# Shaping a minibinder against BH2594

The binder covers a patch on the UPF0298 protein BH2594 of Halalkalibacterium halodurans where two helical stretches and neighboring loops meet. Phenylalanines and a histidine offer ring faces for packing, while lysines and arginines supply positive charge.

Target sequence: MLTSNRQGMAVYLTSLKFARQLRRFGYVHYVSKKMRYVVLYCNEEAVQTTMEKLQSFHFVKDVQLSMRPYVQTEFQNAKPDKAKEYDYKMGL

Starting sequence of the 76-residue helical minibinder: SRAMARKYARSLAELALENEREGLDSEEERTQFAIDSFEEAREELSPSDFRLMLRESRRLLGPRKFERLFRAYLAA

Structure prediction before any mutation:
Amino acid sequence: MLTSNRQGMAVYLTSLKFARQLRRFGYVHYVSKKMRYVVLYCNEEAVQTTMEKLQSFHFVKDVQLSMRPYVQTEFQNAKPDKAKEYDYKMGL
Amino acid sequence: SRAMARKYARSLAELALENEREGLDSEEERTQFAIDSFEEAREELSPSDFRLMLRESRRLLGPRKFERLFRAYLAA
């Protein structure tokens, strides 16, 4: 039985019309229309590979590790956190 | 730049093929992604770099799939 942490990433896009392409790379936690970024979570073990892959796409301007604390999970499928809650909490 | 043209082509082709293989989106969504990618490349690249991007995209996608997607872009 393995326990793994999830790590968040802020993925800045050239346009939000590309945001749906991110769904296969992690759990979409939040989409900021104003700032044109998407917050994704994936397992900590996959973070580096995922960041490198995302940065290879023409529509990704930058990828930054999220300041959110790590979320420890155990064989967990993604559970939605409310995107509005995150945006509201961060003051975006 | 020529490196950016190749990046556009590689990015478009890799995602178009991966999305089709995995079946996670519709044909319309895959076509729209290609249209959006061609539009951005047209806006950001010089005419010669854009032609390079098209040539590379055709090589990576194959002529039949490229022609279908590019015609959709021209019609949009």
């Amino acid at each position: 039985m393995l326990t793994s942490n999830r790590q968040g990433m802020a993925v800045y896009l050239t346009s939000l019309k590309f945001a749906r392409q991110l769904r296969r790379f992690g759990y979409v936690h939040y989409v900021s229309k104003k700032m044109r970024y998407v917050v994704l979570y994936c397992n900590e073990e996959a973070v580096q590979t995922t960041m490198e892959k995302l940065q290879s796409f023409h529509f990704v301007k930058d990828v930054q590790l999220s300041m959110r604390p790590y979320v420890q999970t155990e064989f967990q499928n993604a559970k939605p956190d409310k995107a509005k809650e995150y945006d509201y909490k961060m003051g975006l | 730049s020529r490196a950016m043209a190749r990046k556009y082509a590689r990015s478009l082709a890799e995602l178009a093929l991966e999305n089709e293989r995995e079946g996670l989106d519709s044909e319309e969504e895959r076509t729209q992604f290609a249209i959006d990618s061609f539009e951005e490349a047209r806006e950001e690249l010089s005419p010669s770099d854009f032609r390079l991007m098209l040539r590379e995209s055709r090589r990576l996608l194959g002529p039949r799939k490229f022609e279908r997607l590019f015609r959709a872009y021209l019609a949009a």

All structures and outcomes here come from a structure prediction model, and real binding may differ. Each step is compared with the parent sequence, the best design up to that point.

Initially, the binder's first helix lays L15 against target F25, F57 and F59, and its second sets F33 against target F18, Q21 and F59. Several binder side chains gather around target H58, and binder glutamates pair with target K17, R24 and K53.

## Step 1: N to Y at position 19

Changing N to Y at position 19, in helix 1, has a neutral predicted effect. The asparagine hydrogen bonds to target Q21 and R24, whereas tyrosine gives up those bonds and rests against R24 and F25. Added ring packing may offset the lost polar contacts. The parent sequence keeps N19.

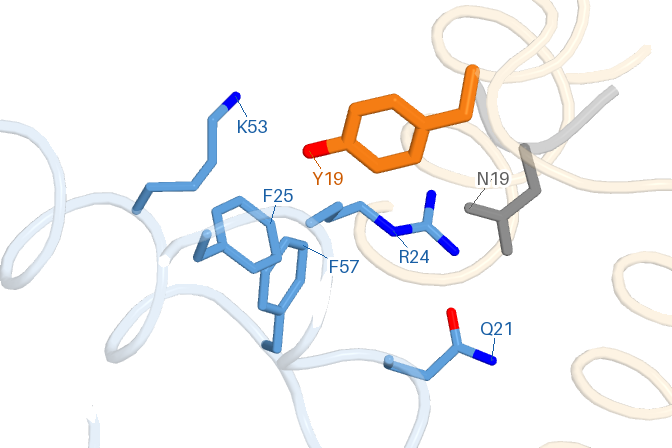
N to Y at position 19 beside target Q21, R24 and F25, with the old side chain gray, the new one orange and target residues blue. Dashes in these pictures mark polar contacts in a single prediction; the discussion ignores those that don't recur across predictions.

## Step 2: E to Y at position 40

The predicted effect of E to Y at position 40, in helix 2, is strongly negative. Both side chains lie against target T14 and F18, but only glutamate hydrogen bonds to T14 and H58. Binder K7 and N19 also lose hydrogen bonds, and new contacts elsewhere apparently cannot compensate. A carboxylate seems to suit this polar spot better than a bulky ring, and E40 stays.

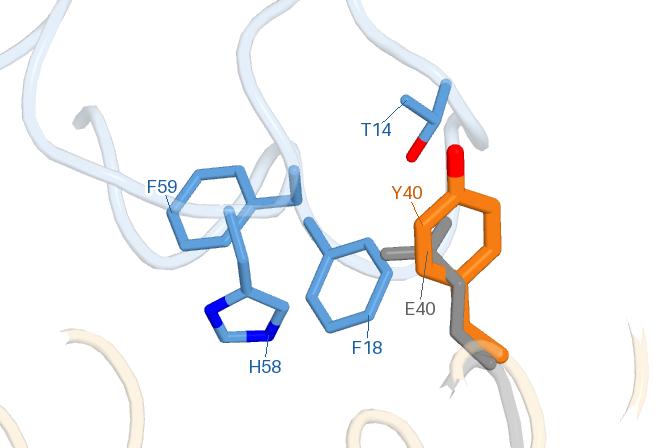
E to Y at position 40, with target T14, F18, H58 and F59.

## Step 3: Positions 2, 16, 39 and 44

Four mutations arrive together: R to E at position 2, A to V at position 16, E to K at position 39 and E to K at position 44. Their predicted effect is positive.

Of the original residues, only E39 in helix 2 consistently touches the target, and its salt bridge to K17 disappears. Elsewhere, binder E18 gains a salt bridge to target R24, and binder K7 reaches target F57. The benefit may be indirect, and no single mutation can be credited. All four enter the parent sequence.

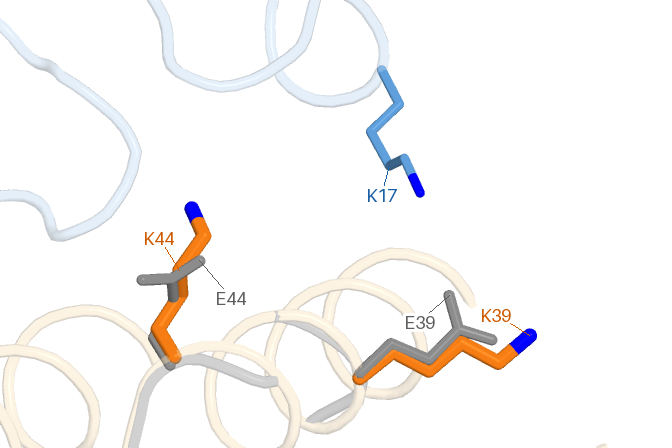
E to K at positions 39 and 44, with target K17.

## Step 4: S to T at position 37

With S to T at position 37, in helix 2, the prediction is essentially unchanged. Threonine preserves the hydrogen bond to target H58 and, being a methyl group larger, also packs against it. Binder S11 and E40 each lose a contact, which may cancel the gain. S37 remains.

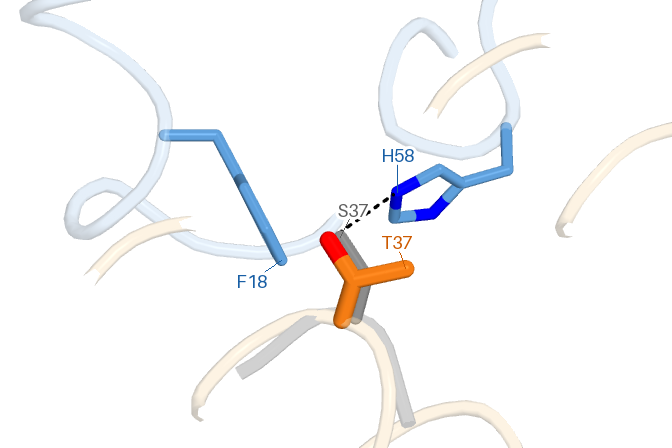
S to T at position 37, near target F18 and H58.

## Step 5: N to G at position 19

Mutating N to G at position 19 has a positive predicted effect. The hydrogen bonds to target Q21 and R24 vanish, and glycine only grazes R24. That arginine now meets binder L15 and forms a salt bridge with D25, in the binder's loop, in place of E22. Binder E18 loses its pairing with target K53.

Removing the side chain plausibly lets R24 settle into a better position, so a hydrogen bond need not always be worth keeping. G19 is carried forward.

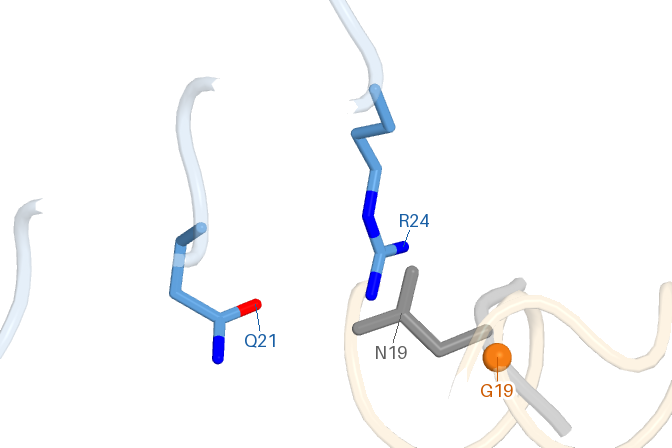
N to G at position 19, facing target Q21 and R24.

## Step 6: Positions 7, 14, 18 and 29

This step combines K to S at position 7, E to L at position 14, E to Q at position 18 and E to W at position 29. The predicted effect is strongly negative, and the model cannot place the binder reliably.

In the parent sequence, K7 hydrogen bonds to the backbone of target Q55, while E14, E18 and E29 pair with target K53, R24 and R23, respectively. Stripping three acids from opposite a basic surface is a likely cause, though it cannot be separated from the loss of K7. None of these mutations is kept.

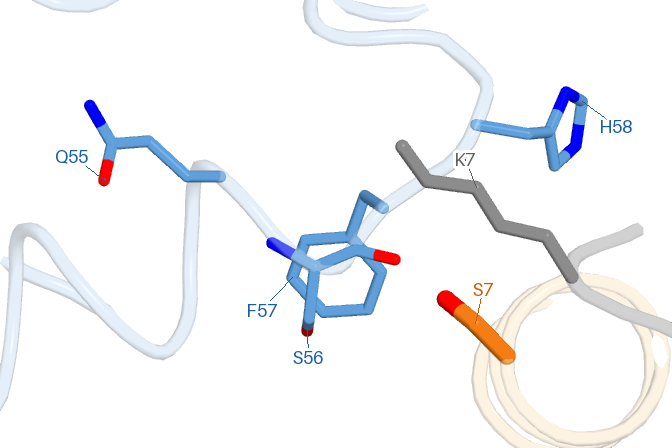
K to S at position 7, with target Q55, S56, F57 and H58.

## Step 7: A to Q at position 76

At the binder's C terminus, A to Q at position 76 is predicted to be neutral. Neither residue makes lasting contact with the target, which fits the result. A salt bridge appears between binder E29 and target R20 without evident benefit, and A76 stays.

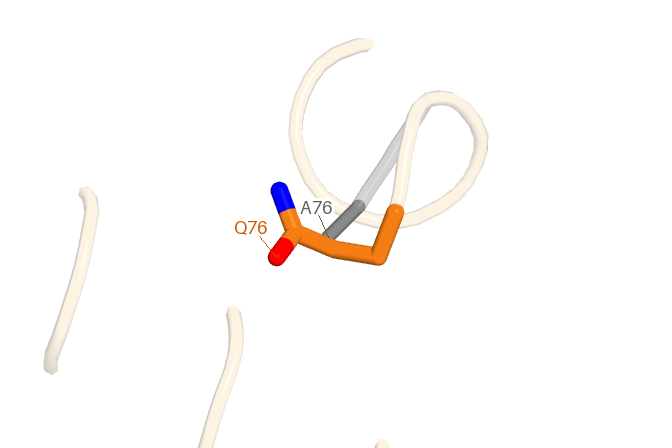
A to Q at position 76, with no target residue close enough to show.

## Step 8: L to F at position 69

A slightly positive predicted effect follows from L to F at position 69, in helix 4. Neither side chain engages the target, and the interface contacts offer no explanation. The larger ring might improve the binder's own packing. F69 joins the parent sequence.

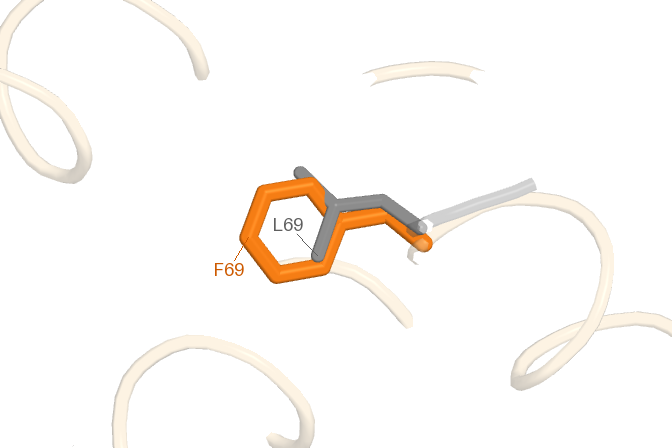
L to F at position 69, with no target residue in range.

## Step 9: Y to T at position 8

In helix 1, Y to T at position 8 makes little predicted difference. Threonine lies against target H58 as tyrosine does, so a ring appears dispensable. H58 loses contacts with binder K7 and E40 but gains one with F33, perhaps a roughly even exchange. The parent sequence retains Y8.

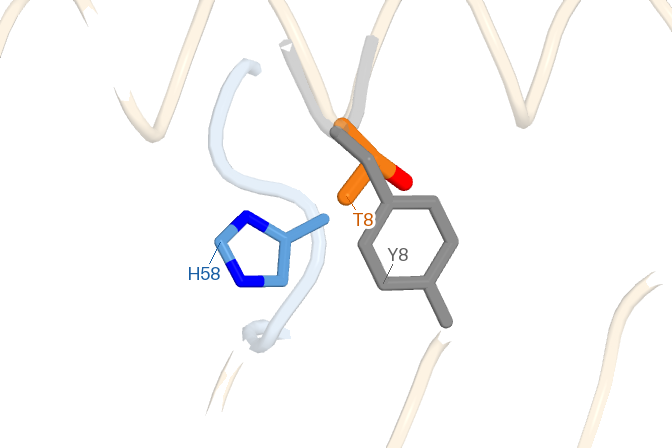
Y to T at position 8, next to target H58.

## Step 10: L to G at position 15

For L to G at position 15, the predicted effect is strongly negative. This helix 1 leucine nestles among target Q21, R24, F25, F57 and F59, and its backbone hydrogen bonds to R24. With glycine, no dependable binding arrangement emerges. The mutation probably leaves the aromatic cluster uncovered and may also loosen the helix. L15 is retained.

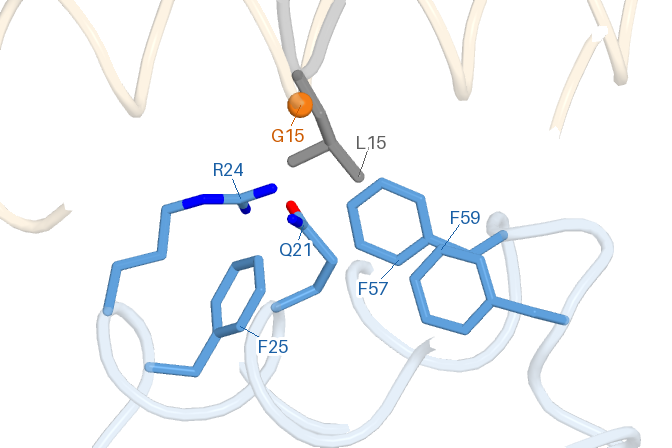
L to G at position 15, among target Q21, R24, F25, F57 and F59.

## Step 11: Positions 8, 11, 18 and 37

Together, Y to H at position 8, S to G at position 11, E to W at position 18 and S to V at position 37 have a neutral predicted effect.

Binder H8 still touches target H58, but the hydrogen bonds to H58 from S11, S37 and E40 are gone, as is the E18 salt bridge. Instead, W18 covers target R24 and F25, and V37 meets target F18 and H58. Nonpolar packing seems to substitute for polar bonds, although individual gains and losses could mask one another. The parent sequence is unchanged.

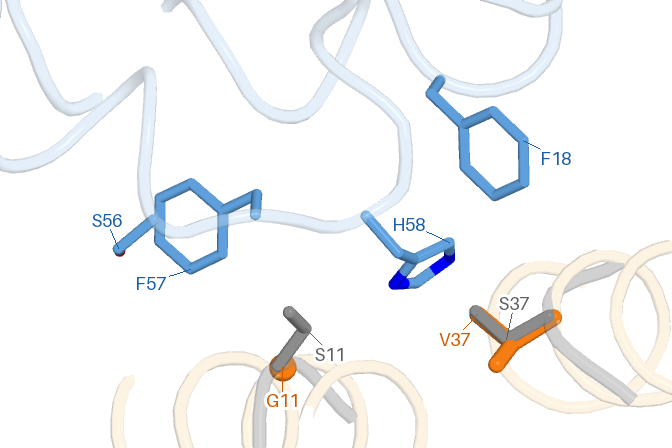
S to G at position 11 and S to V at position 37, with target F18, S56, F57 and H58.

## Step 12: L to F at position 24

The prediction hardly moves with L to F at position 24, in the loop after helix 1. Either side chain leans on target R24, suggesting that leucine already supplies enough nonpolar surface here. The binder keeps L24.

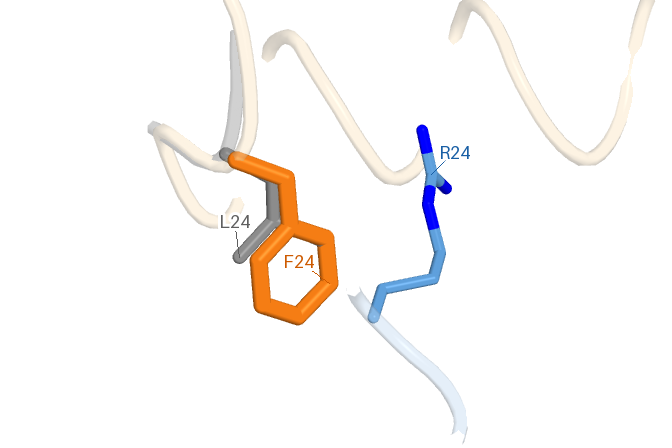
L to F at binder position 24, alongside target R24.

## Step 13: G to A at position 19

Changing G to A at position 19 has a strongly negative predicted effect. Alanine, like glycine, only brushes target R24. Farther along the helix, however, binder K7 loses its contacts with target Q55 and F57, and E18 replaces E14 in the salt bridge to target K53.

The added methyl group may shift how helix 1 sits. Size alone is an incomplete explanation, since asparagine and the larger tyrosine perform alike in step 1. The advantage seems particular to glycine, which stays.

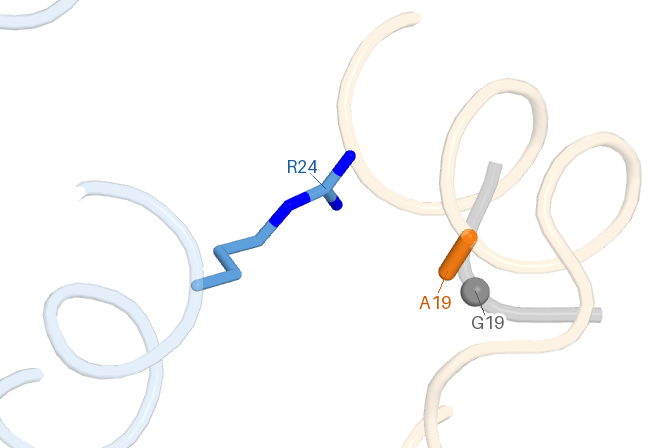
G to A at position 19, opposite target R24.

## Step 14: L to E at position 15

The mutation L to E at position 15 is predicted to be strongly negative. The model no longer settles on a trustworthy complex. Glutamate would bring a charge among target F25, F57 and F59, and the cost of burying it probably outweighs any attraction to nearby R24. Leucine remains.

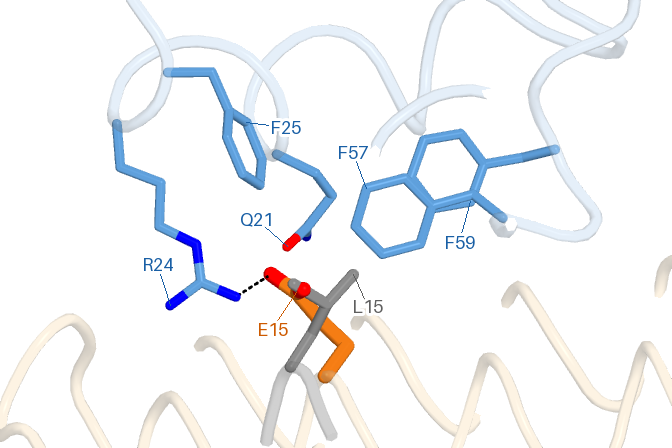
L to E at position 15, with target R24, F25, F57 and F59.

## Step 15: L to W at position 15

With L to W at position 15, the predicted effect is strongly negative. Tryptophan reaches the same target residues as leucine and keeps the backbone hydrogen bond, but binder K7 loses its hold on target Q55, S56 and F57. The large indole may prop the helix away from the surface. Hydrophobic character alone seems insufficient, and L15 stays.

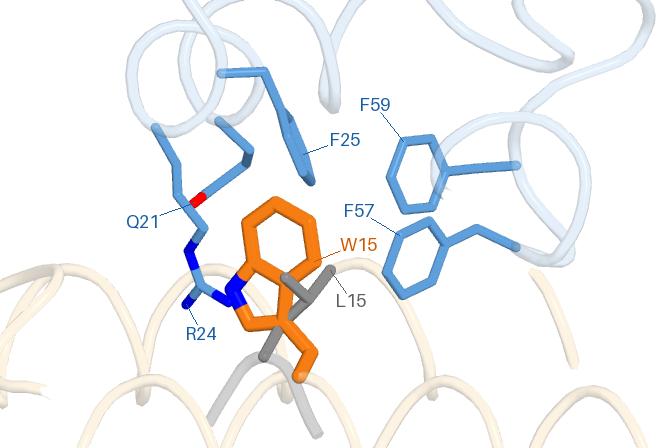
L to W at position 15, amid target Q21, R24, F25, F57 and F59.

## Step 16: Y to M at position 8

A negative predicted effect accompanies Y to M at position 8. Methionine still contacts target H58, and binder S11 gains a hydrogen bond there. However, binder K7 and S37 lose their bonds to target Q55 and H58, respectively, and E40 no longer packs against target T14. The flexible side chain may support this network less well. Y8 is kept.

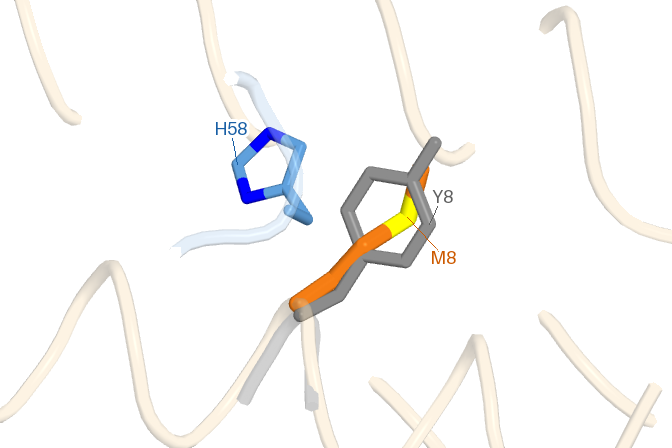
Y to M at position 8, beside target H58.

## Step 17: Y to S at position 8

The predicted effect of Y to S at position 8 is negative. Serine still touches target H58 and no contact is lost, so the contacts do not explain the decline. Given the results for threonine and methionine, a ring or a branched side chain may offer a firmer surface. Tyrosine stays.

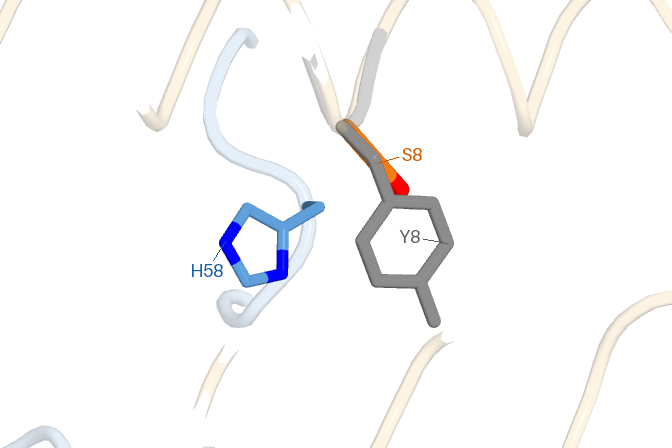
Y to S at position 8, with target H58.

## Step 18: Positions 4, 19, 39 and 76

Combining M to R at position 4, G to A at position 19, K to E at position 39 and A to Q at position 76 gives a negative predicted effect.

Positions 4 and 76 form no stable target contacts. E39 restores the salt bridge to target K17, but binder L24 and D25 both let go of target R24. A19 is the likeliest cause, since it is unfavorable alone in step 13, whereas Q76 is neutral in step 7. The set is discarded.

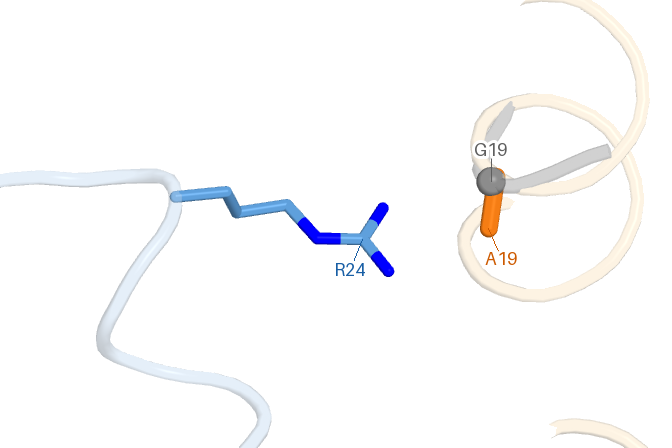
G to A at position 19, near target R24.

## Step 19: K to H at position 7

In helix 1, K to H at position 7 has a strongly negative predicted effect. Histidine maintains packing with target S56, F57 and H58 but loses the hydrogen bond to the Q55 backbone. The bonds from binder E18 to target R24 and from E40 to target H58 also disappear. Lysine's long reach and charged tip probably suit the backbone at the end of this target helix. K7 remains.

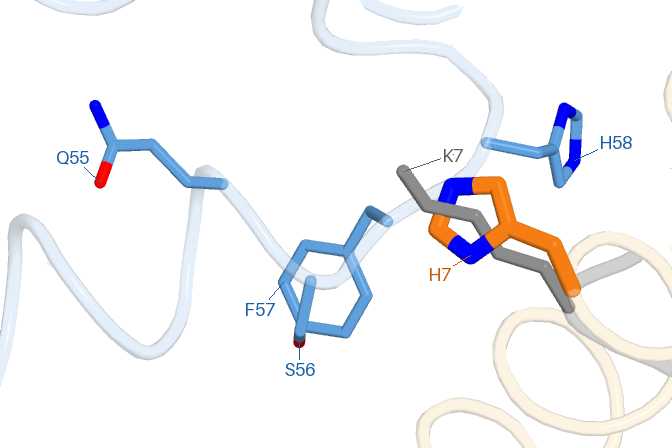
K to H at position 7, with target Q55, S56, F57 and H58.

## What this target wants from a binder

The best design is the parent sequence established in step 8: SEAMARKYARSLAELVLEGEREGLDSEEERTQFAIDSFKEAREKLSPSDFRLMLRESRRLLGPRKFERFFRAYLAA

It carries E2, V16, G19, K39, K44 and F69. Their combined predicted effect relative to the start is strongly positive, and the interface is modelled with confidence.

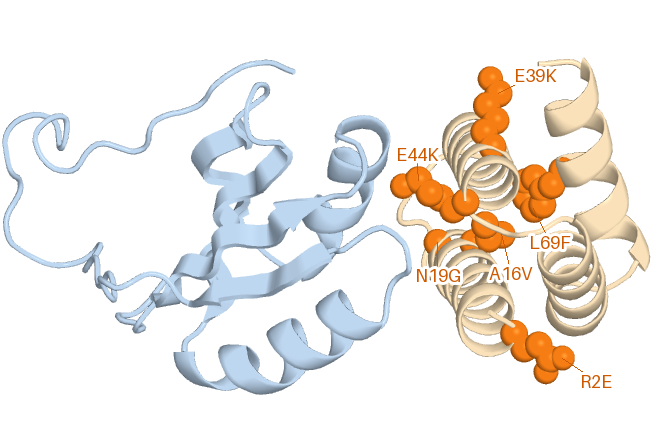
The final complex, with the target pale blue, the binder pale orange and side chains that differ from the start as orange spheres.

The predictions favor a medium-sized hydrophobic residue, leucine, at binder position 15 against target F25, F57 and F59. Glycine, glutamate and tryptophan are all best avoided there. Binder F33 and D36 extend the packing over target F18, although neither is tested by mutation.

Around this center, the predictions favor lysine at position 7 to reach the target Q55 backbone, and glutamate at position 40 to bond with target T14 and H58. Beside H58, position 8 accepts tyrosine or threonine better than methionine or serine, and position 37 takes either serine or threonine.

Near target R24, the model prefers glycine at position 19, where even alanine is costly, and accepts leucine or phenylalanine at binder position 24. Acidic E14, E18 and D25 complement target K53 and R24. Individual salt bridges appear expendable, but removing several acids together looks risky.